# Tuning a nanobody against a Crocinitomix DUF1987 protein

The target is a DUF1987 domain-containing protein from Crocinitomix.

Target sequence: MDVITEGSKRTPKIRADFDDGIIEISGISLPENAYDYFLPLHELLDNYITNPRERTTLNFKMEYLNTGSALSVRNLILKLNNKLPKGTLDVNWFYELDDIDILETGQELASLFDNCTFQYIEVDEF

Starting nanobody, numbered sequentially along the chain: QVQLVESGGGLVQAGGSLRLSCAASGSTFSPSAMGWYRQAPGKQREVVATSYSNGYIYYADSVKGRFTISRDNDKNTVDLQMNNLKPEDTADYYCRAVLLDGGGIEYYYWGQGTQVTVSS

Predicted complex (target, then binder):
Amino acid sequence: MDVITEGSKRTPKIRADFDDGIIEISGISLPENAYDYFLPLHELLDNYITNPRERTTLNFKMEYLNTGSALSVRNLILKLNNKLPKGTLDVNWFYELDDIDILETGQELASLFDNCTFQYIEVDEF
Amino acid sequence: QVQLVESGGGLVQAGGSLRLSCAASGSTFSPSAMGWYRQAPGKQREVVATSYSNGYIYYADSVKGRFTISRDNDKNTVDLQMNNLKPEDTADYYCRAVLLDGGGIEYYYWGQGTQVTVSS
């Protein structure tokens, strides 16, 4: 997996393996400009969708999301949901056992998409 | 408005090198991305390399190890050093810049292009 963005205490780590169709976003997302922060991933995905793998997996291991980040995450999933062949997108939404806010955010996002398998995966802690 | 001006294209023999340069003029700006695309006759425009403001650099598989992108934020320039050139690198090469406004709207700026021809 290549590291696209290392992340920090306030910004998520973004990793991708486009040969295997796996993208992972993890950590705390409070960037000052979420659009700028997610731009590299958006453009890499624009290229990826022209010749995608048989299956594509998005893993979200978010400890916290501000509003701008939630919109950026929505737009990332929407891009793949709308552009990938039918039935080829898996979205795995990881959440810590006691983090109802993250789980509910995933549930709200999942209601917006019609071309992916959206799963909720409980963990003890990240 | 932002204008992008490419230079450095030309005719070169296979195995040779060229350095493309792109300068932004007309305003002060801090682009979120600057990079190079190319379009060969009869083909779609494709990304060659992109330098992002966070330090991430993307290279197309076809140019990895042969091309190097570099960015000078003080001069608002982006260069593409092209080594070990092959006939399949023959194309029009376009500089691109991406700016984001405070609302997340993406503004794309393109240069006019510079022709690279690699002969056998």
């Amino acid at each position: 997996m290549d590291v696209i963005t290392e992340g920090s205490k306030r910004t998520p780590k973004i990793r991708a393996d486009f040969d295997d169709g796996i993208i992972e976003i993890s950590g705390i997302s409070l960037p000052e400009n979420a659009y700028d922060y997610f731009l590299p991933l958006h453009e890499l995905l624009d290229n990826y969708i022209t010749n995608p793998r048989e299956r594509t997996t998005l893993n979200f291991k978010m400890e916290y999301l501000n509003t701008g980040s939630a919109l950026s995450v929505r737009n990332l999933i929407l891009k793949l949901n709308n552009k990938l062949p039918k039935g080829t997108l898996d979205v795995n939404w990881f959440y810590e056992l006691d983090d109802i806010d993250i789980l509910e955010t995933g549930q709200e996002l999942a209601s917006l998409f019609d071309n992916c398998t959206f799963q909720y995966i409980e963990v003890d802690e990240f | 408005q932002v204008q992008l001006v490419e230079s450095g294209g030309g005719l070169v023999q296979a195995g040779g090198s060229l350095r493309l340069s792109c300068a932004a003029s007309g305003s002060t700006f801090s682009p979120s991305a600057m990079g190079w695309y190319r379009q060969a006759p009869g083909k779609q425009r494709e990304v060659v390399a992109t330098s992002y403001s966070n330090g991430y650099i993307y290279y197309a598989d076809s140019v990895k190890g042969r091309f190097t992108i570099s960015r000078d934020n003080d001069k608002n320039t982006v260069d593409l050093q092209m080594n070990n050139l092959k006939p399949e690198d023959t194309a029009d090469y376009y500089c691109r810049a991406v700016l984001l406004d405070g609302g997340g709207i993406e503004y794309y700026y393109w240069g006019q292009g510079t022709q690279v021809t690699v002969s056998s």

Every structure and binding outcome here comes from computation rather than experiment.

## Trial 1: S32I

Q: Is the binder predicted to bind better with S32I in CDR1?

A: No, worse. Binder S32 hydrogen-bonds to target D36, and with isoleucine no reliable binding pose emerges. The larger side chain cannot make that bond, a likely cause. The starting design remains the running best.

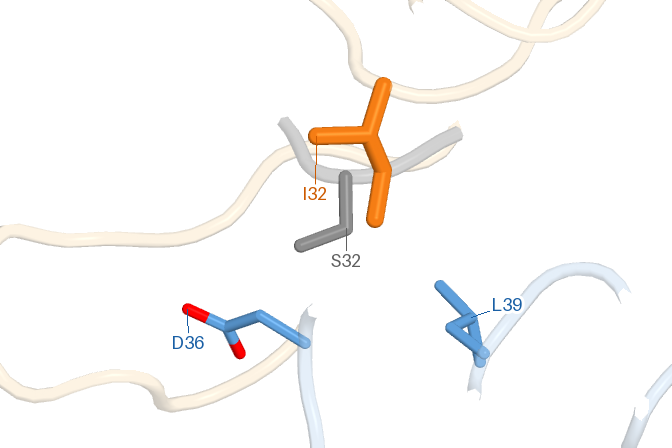
S32I near target D36 and L39, with the old side chain gray, the new one orange and target residues blue. Dashes in these pictures mark polar contacts in a single prediction; the discussion ignores those that don't recur across predictions.

## Trial 2: Y56L

Q: Does Y56L in CDR2 make the modelled binder stickier?

A: No, less sticky. Tyrosine rests against target I4 and L44, whereas leucine only grazes them and P40. Binder L100 also loses target L39. Leucine probably lacks the ring's reach across this hydrophobic patch, and Y56 stays.

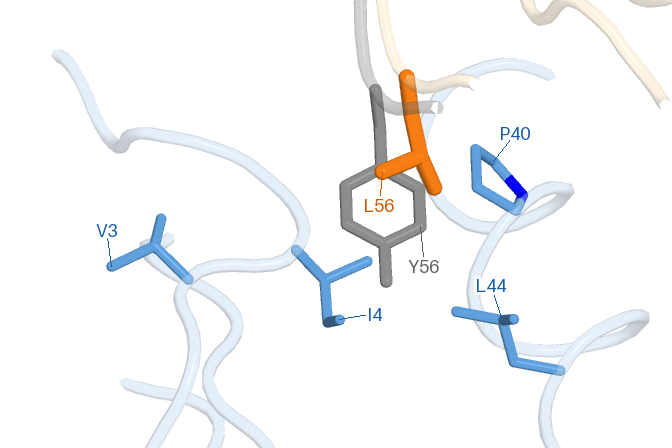
Y56L beside target V3, I4, P40 and L44.

## Trial 3: A33N

Q: Is A33N in CDR1 a predicted improvement in binding?

A: No, a large regression. Alanine just brushes target L39, and the asparagine variant cannot be placed with confidence. There may be no room for a larger, polar group, so A33 stays.

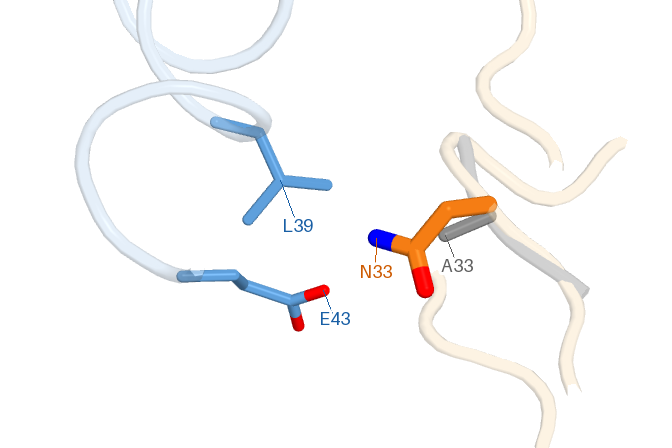
A33N laid onto the earlier pose, with target L39 and E43.

## Trial 4: Y52D

Q: Does Y52D in CDR2 reduce predicted affinity?

A: Yes, greatly. Tyrosine lies against target P40 and E43 and hydrogen-bonds to E43; with aspartate the pose is uncertain. Removing the ring and bringing a negative charge toward glutamate could both hurt. The change is dropped.

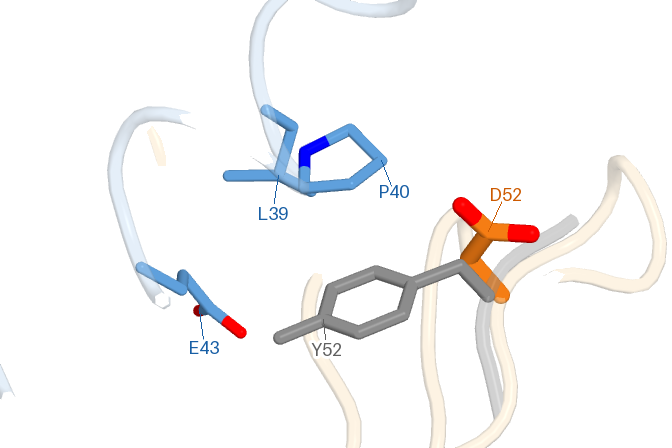
Y52D laid onto the earlier pose, with target L39, P40 and E43.

## Trial 5: G104R

Q: Is G104R in CDR3 predicted to be affinity-enhancing, affinity-reducing or affinity-neutral?

A: Affinity-neutral. Glycine skims target Y35, while arginine finds no lasting partner. Binder L100 loses target L39, apparently at little cost. The running best keeps G104.

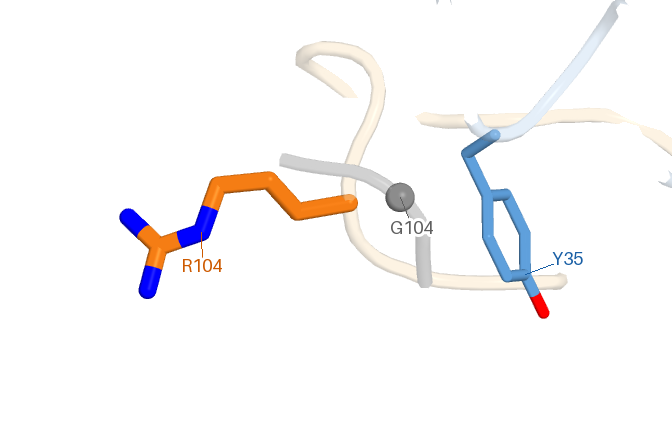
G104R near target Y35.

## Trial 6: N54D

Q: Is binding expected to be better with N54D in CDR2?

A: No, far worse. Asparagine hydrogen-bonds to T5 on a target strand, and aspartate yields no dependable pose. Their shapes are similar, which points to the lost hydrogen-bond donor or the new negative charge. N54 stays.

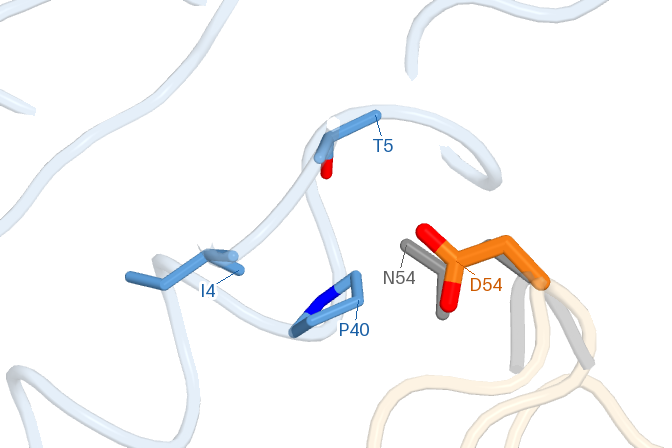
N54D laid onto the earlier pose, with target I4, T5 and P40.

## Trial 7: Y58R

Q: Does Y58R in CDR2 make the modelled binder stickier?

A: Yes, stickier. Arginine leans on target L44 as tyrosine does, plausibly through its hydrocarbon stem. Binder N54 trades its bond to target T5 for one to the backbone of target Y37, and binder N54 and Y56 both settle against target P40.

That closer fit may explain the gain, perhaps helped by a positive charge near an acidic surface. Y58R enters the running best.

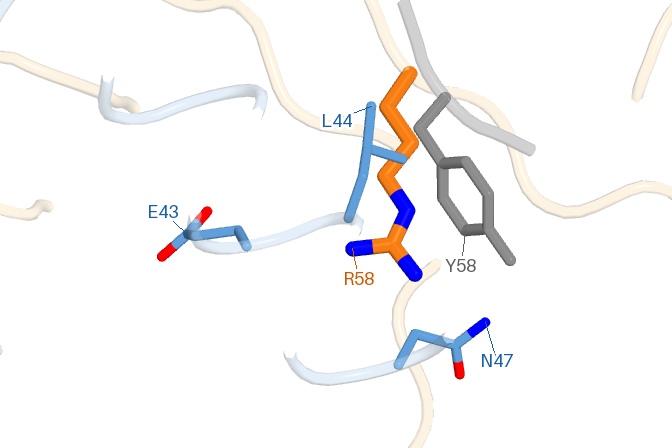
Y58R beside target E43, L44 and N47.

## Trial 8: S53N

Q: Does S53N in CDR2 represent an improvement in computed binding?

A: Yes, an improvement. Asparagine keeps serine's hydrogen bond to target D36 and also presses against that residue. The added contact seems to outweigh a new close approach between the negative charges of binder E106 and target E43. S53N is carried forward with Y58R.

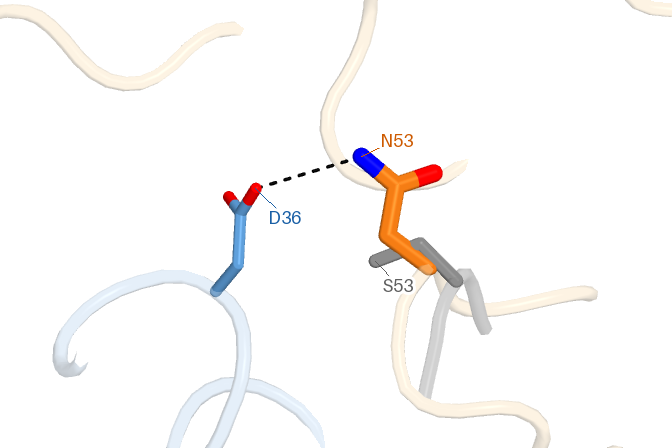
S53N beside target D36.

## Trial 9: T50Y

Q: Does T50Y in CDR2 lower the expected affinity?

A: Yes, sharply. Either side chain only grazes target E43, so direct contacts do not explain it. Elsewhere, binder S32 and E106 gain contact with target Y35 and E106 leaves target E43, but binder G103 loses its backbone hydrogen bond to Y35. The bulky ring may be displacing CDR3. T50 stays.

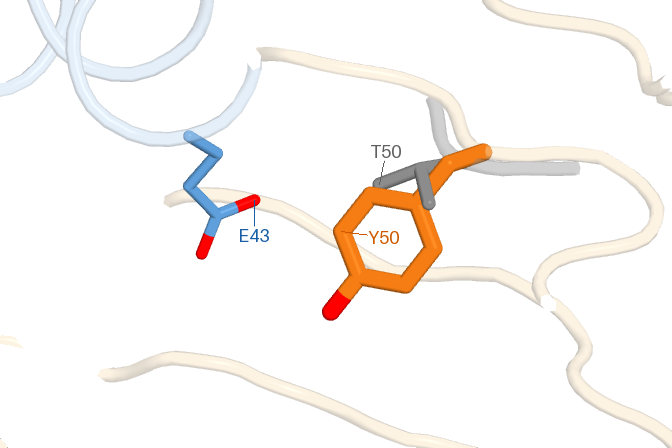
T50Y near target E43.

## Trial 10: T50S

Q: Does T50S in CDR2 enhance predicted affinity, reduce it or leave it alone?

A: It leaves it about the same. Serine gives up threonine's faint contact with target E43, which appears to matter little. The running best keeps threonine.

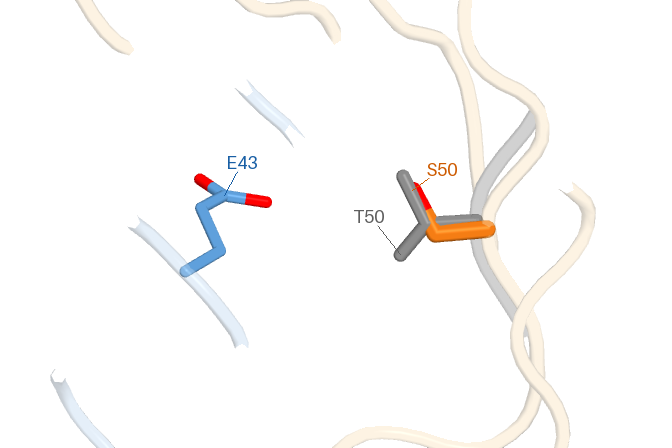
T50S near target E43.

## Trial 11: S32Y

Q: Is the binder predicted to bind better with S32Y in CDR1?

A: No, far worse. Serine bonds to target D36, but tyrosine leaves no trustworthy pose. Since both carry a hydroxyl, size is the likelier problem, as it may be for isoleucine. S32 stays.

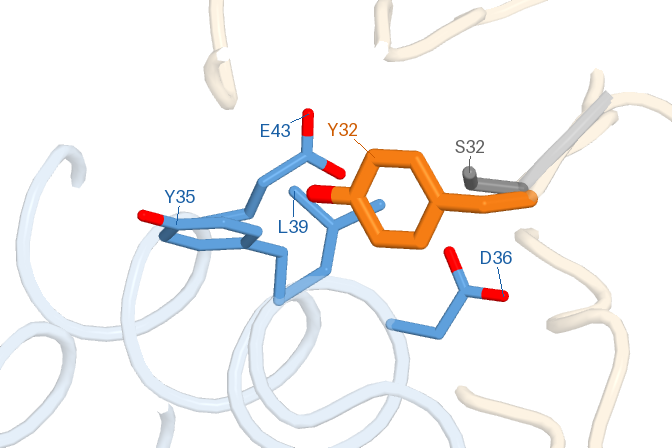
S32Y laid onto the earlier pose, with target Y35, D36, L39 and E43.

## Trial 12: E106P

Q: Is E106P in CDR3 expected to make the binder stickier?

A: Yes, stickier. Glutamate sits close to the like charge of target E43, while proline makes no consistent target contact. Relief of repulsion is the simplest reading, though proline may also stiffen the loop. E106P joins Y58R and S53N in the running best.

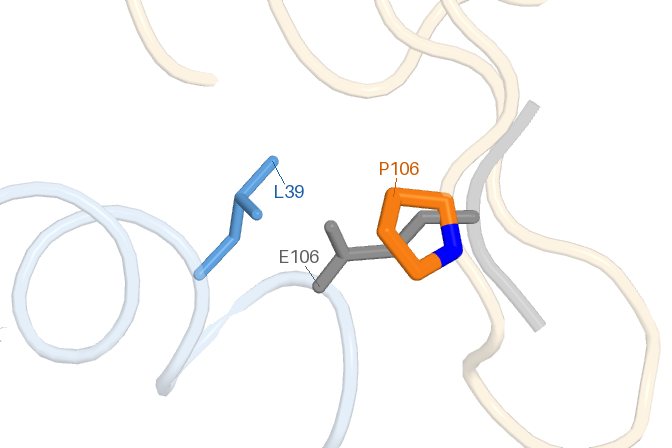
E106P near target L39.

## Trial 13: G103S

Q: Is G103S in CDR3 an improvement in modelled binding?

A: No, binding is predicted to be neither better nor worse. Both residues hydrogen-bond to target Y35 through their backbone, so the added side chain seems to contribute little. The change is not kept.

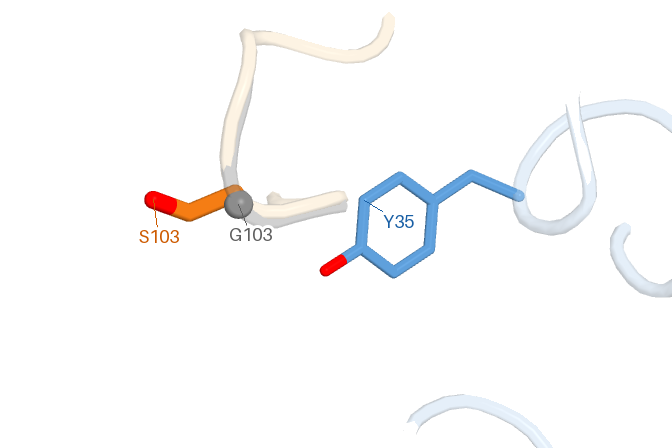
G103S beside target Y35.

## Trial 14: S32R

Q: Does S32R in CDR1 reduce computed affinity?

A: Yes, it does. Arginine replaces the hydrogen bond to target D36 with a salt bridge, but binder N53 loses its own bond to D36, and binder V98 and L100 both lose target L39. Even with a complementary charge, a larger residue here seems to unsettle the interface. S32 stays.

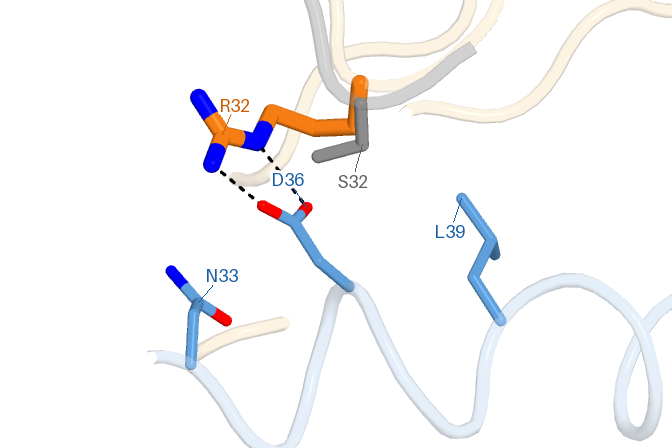
S32R beside target N33, D36 and L39.

## Trial 15: G104F

Q: In the predictions, is G104F in CDR3 affinity-enhancing, affinity-reducing or affinity-neutral?

A: Affinity-reducing. Phenylalanine rests against target Y35 and S72, where glycine hardly reaches Y35, so the contacts do not explain the loss. Because arginine is tolerated here, a strict need for glycine is unlikely too. The change is dropped.

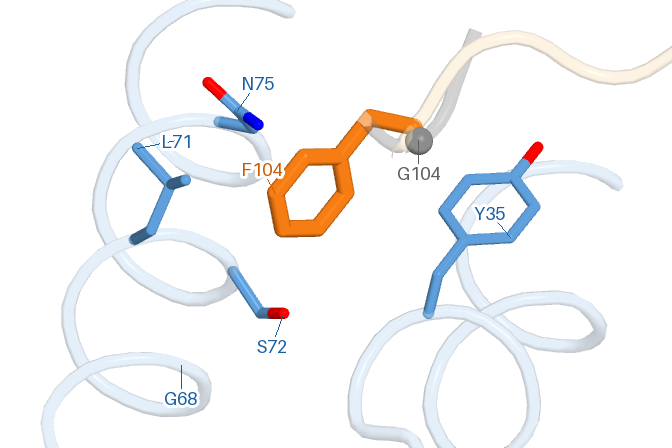
G104F with target Y35, G68, L71, S72 and N75.

## Trial 16: Y52R

Q: Does the modelled binder bind better with Y52R in CDR2?

A: No, far worse. Tyrosine now covers target L39, P40 and E43 and hydrogen-bonds to E43, whereas arginine gives no convincing pose. With either charge faring badly, the ring and its hydroxyl are probably what suit this spot. Y52 stays.

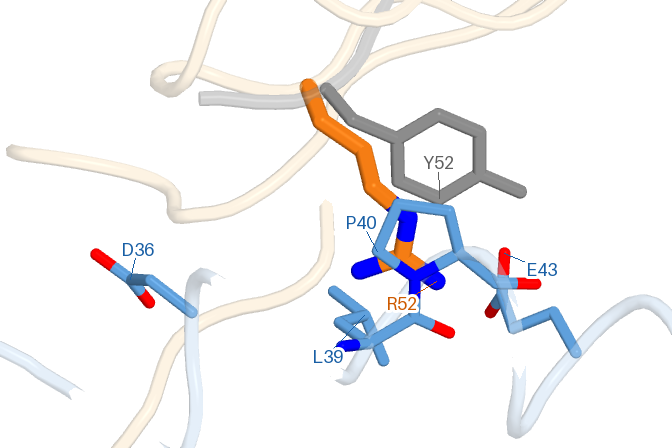
Y52R laid onto the earlier pose, with target D36, L39, P40 and E43.

## Trial 17: D101Q

Q: Is D101Q in CDR3 predicted to make the binder stickier?

A: No, less sticky. Aspartate lightly touches target Y35, and glutamine holds no stable contact. So small a difference does not account for the result, though loop shape could be involved. D101 stays.

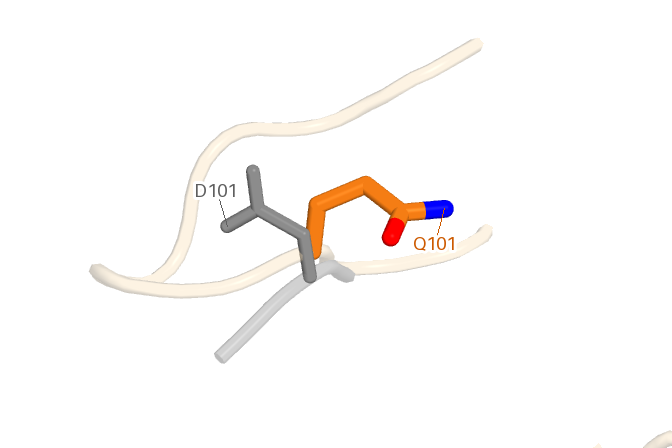
D101Q, with no target residue close enough to be drawn.

## The overall best and what this target wants

The overall best carries S53N, Y58R and E106P, and is predicted to bind far better than the starting nanobody.

Final sequence: QVQLVESGGGLVQAGGSLRLSCAASGSTFSPSAMGWYRQAPGKQREVVATSYNNGYIRYADSVKGRFTISRDNDKNTVDLQMNNLKPEDTADYYCRAVLLDGGGIPYYYWGQGTQVTVSS

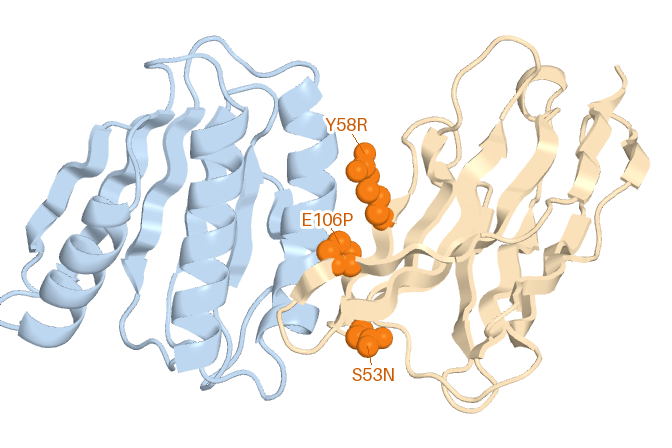
The final complex, with the target pale blue, the binder pale orange and the side chains changed by S53N, Y58R and E106P as orange spheres.

The predictions favor a binder that covers the target's helical surface from Y35 to L44, largely through CDR2. They favor tyrosine at binder position 52, over target L39, P40 and E43, and at 56, over target I4, P40 and L44. Asparagine suits binder positions 53 and 54, bonding to target D36 and the Y37 backbone respectively. Arginine suits 58, against target L44, and a small hydrogen-bonding serine suits 32, beside target D36.

In CDR3, binder R96 forms a salt bridge with target E43, V98 meets target L39, and L100 meets target Y35 and L39, although no trial varies these three. Binder position 103 bonds to target Y35 through its backbone and accepts glycine or serine.

The predictions disfavor added bulk at binder positions 32, 33 and 50, negative charge at 52, 54 and 106, and arginine at 52. Leucine at 56, glutamine at 101 and phenylalanine at 104 also fare worse. Overall, they favor preserving the existing fit and keeping acidic side chains away from target E43; an extra contact alone does not ensure a gain.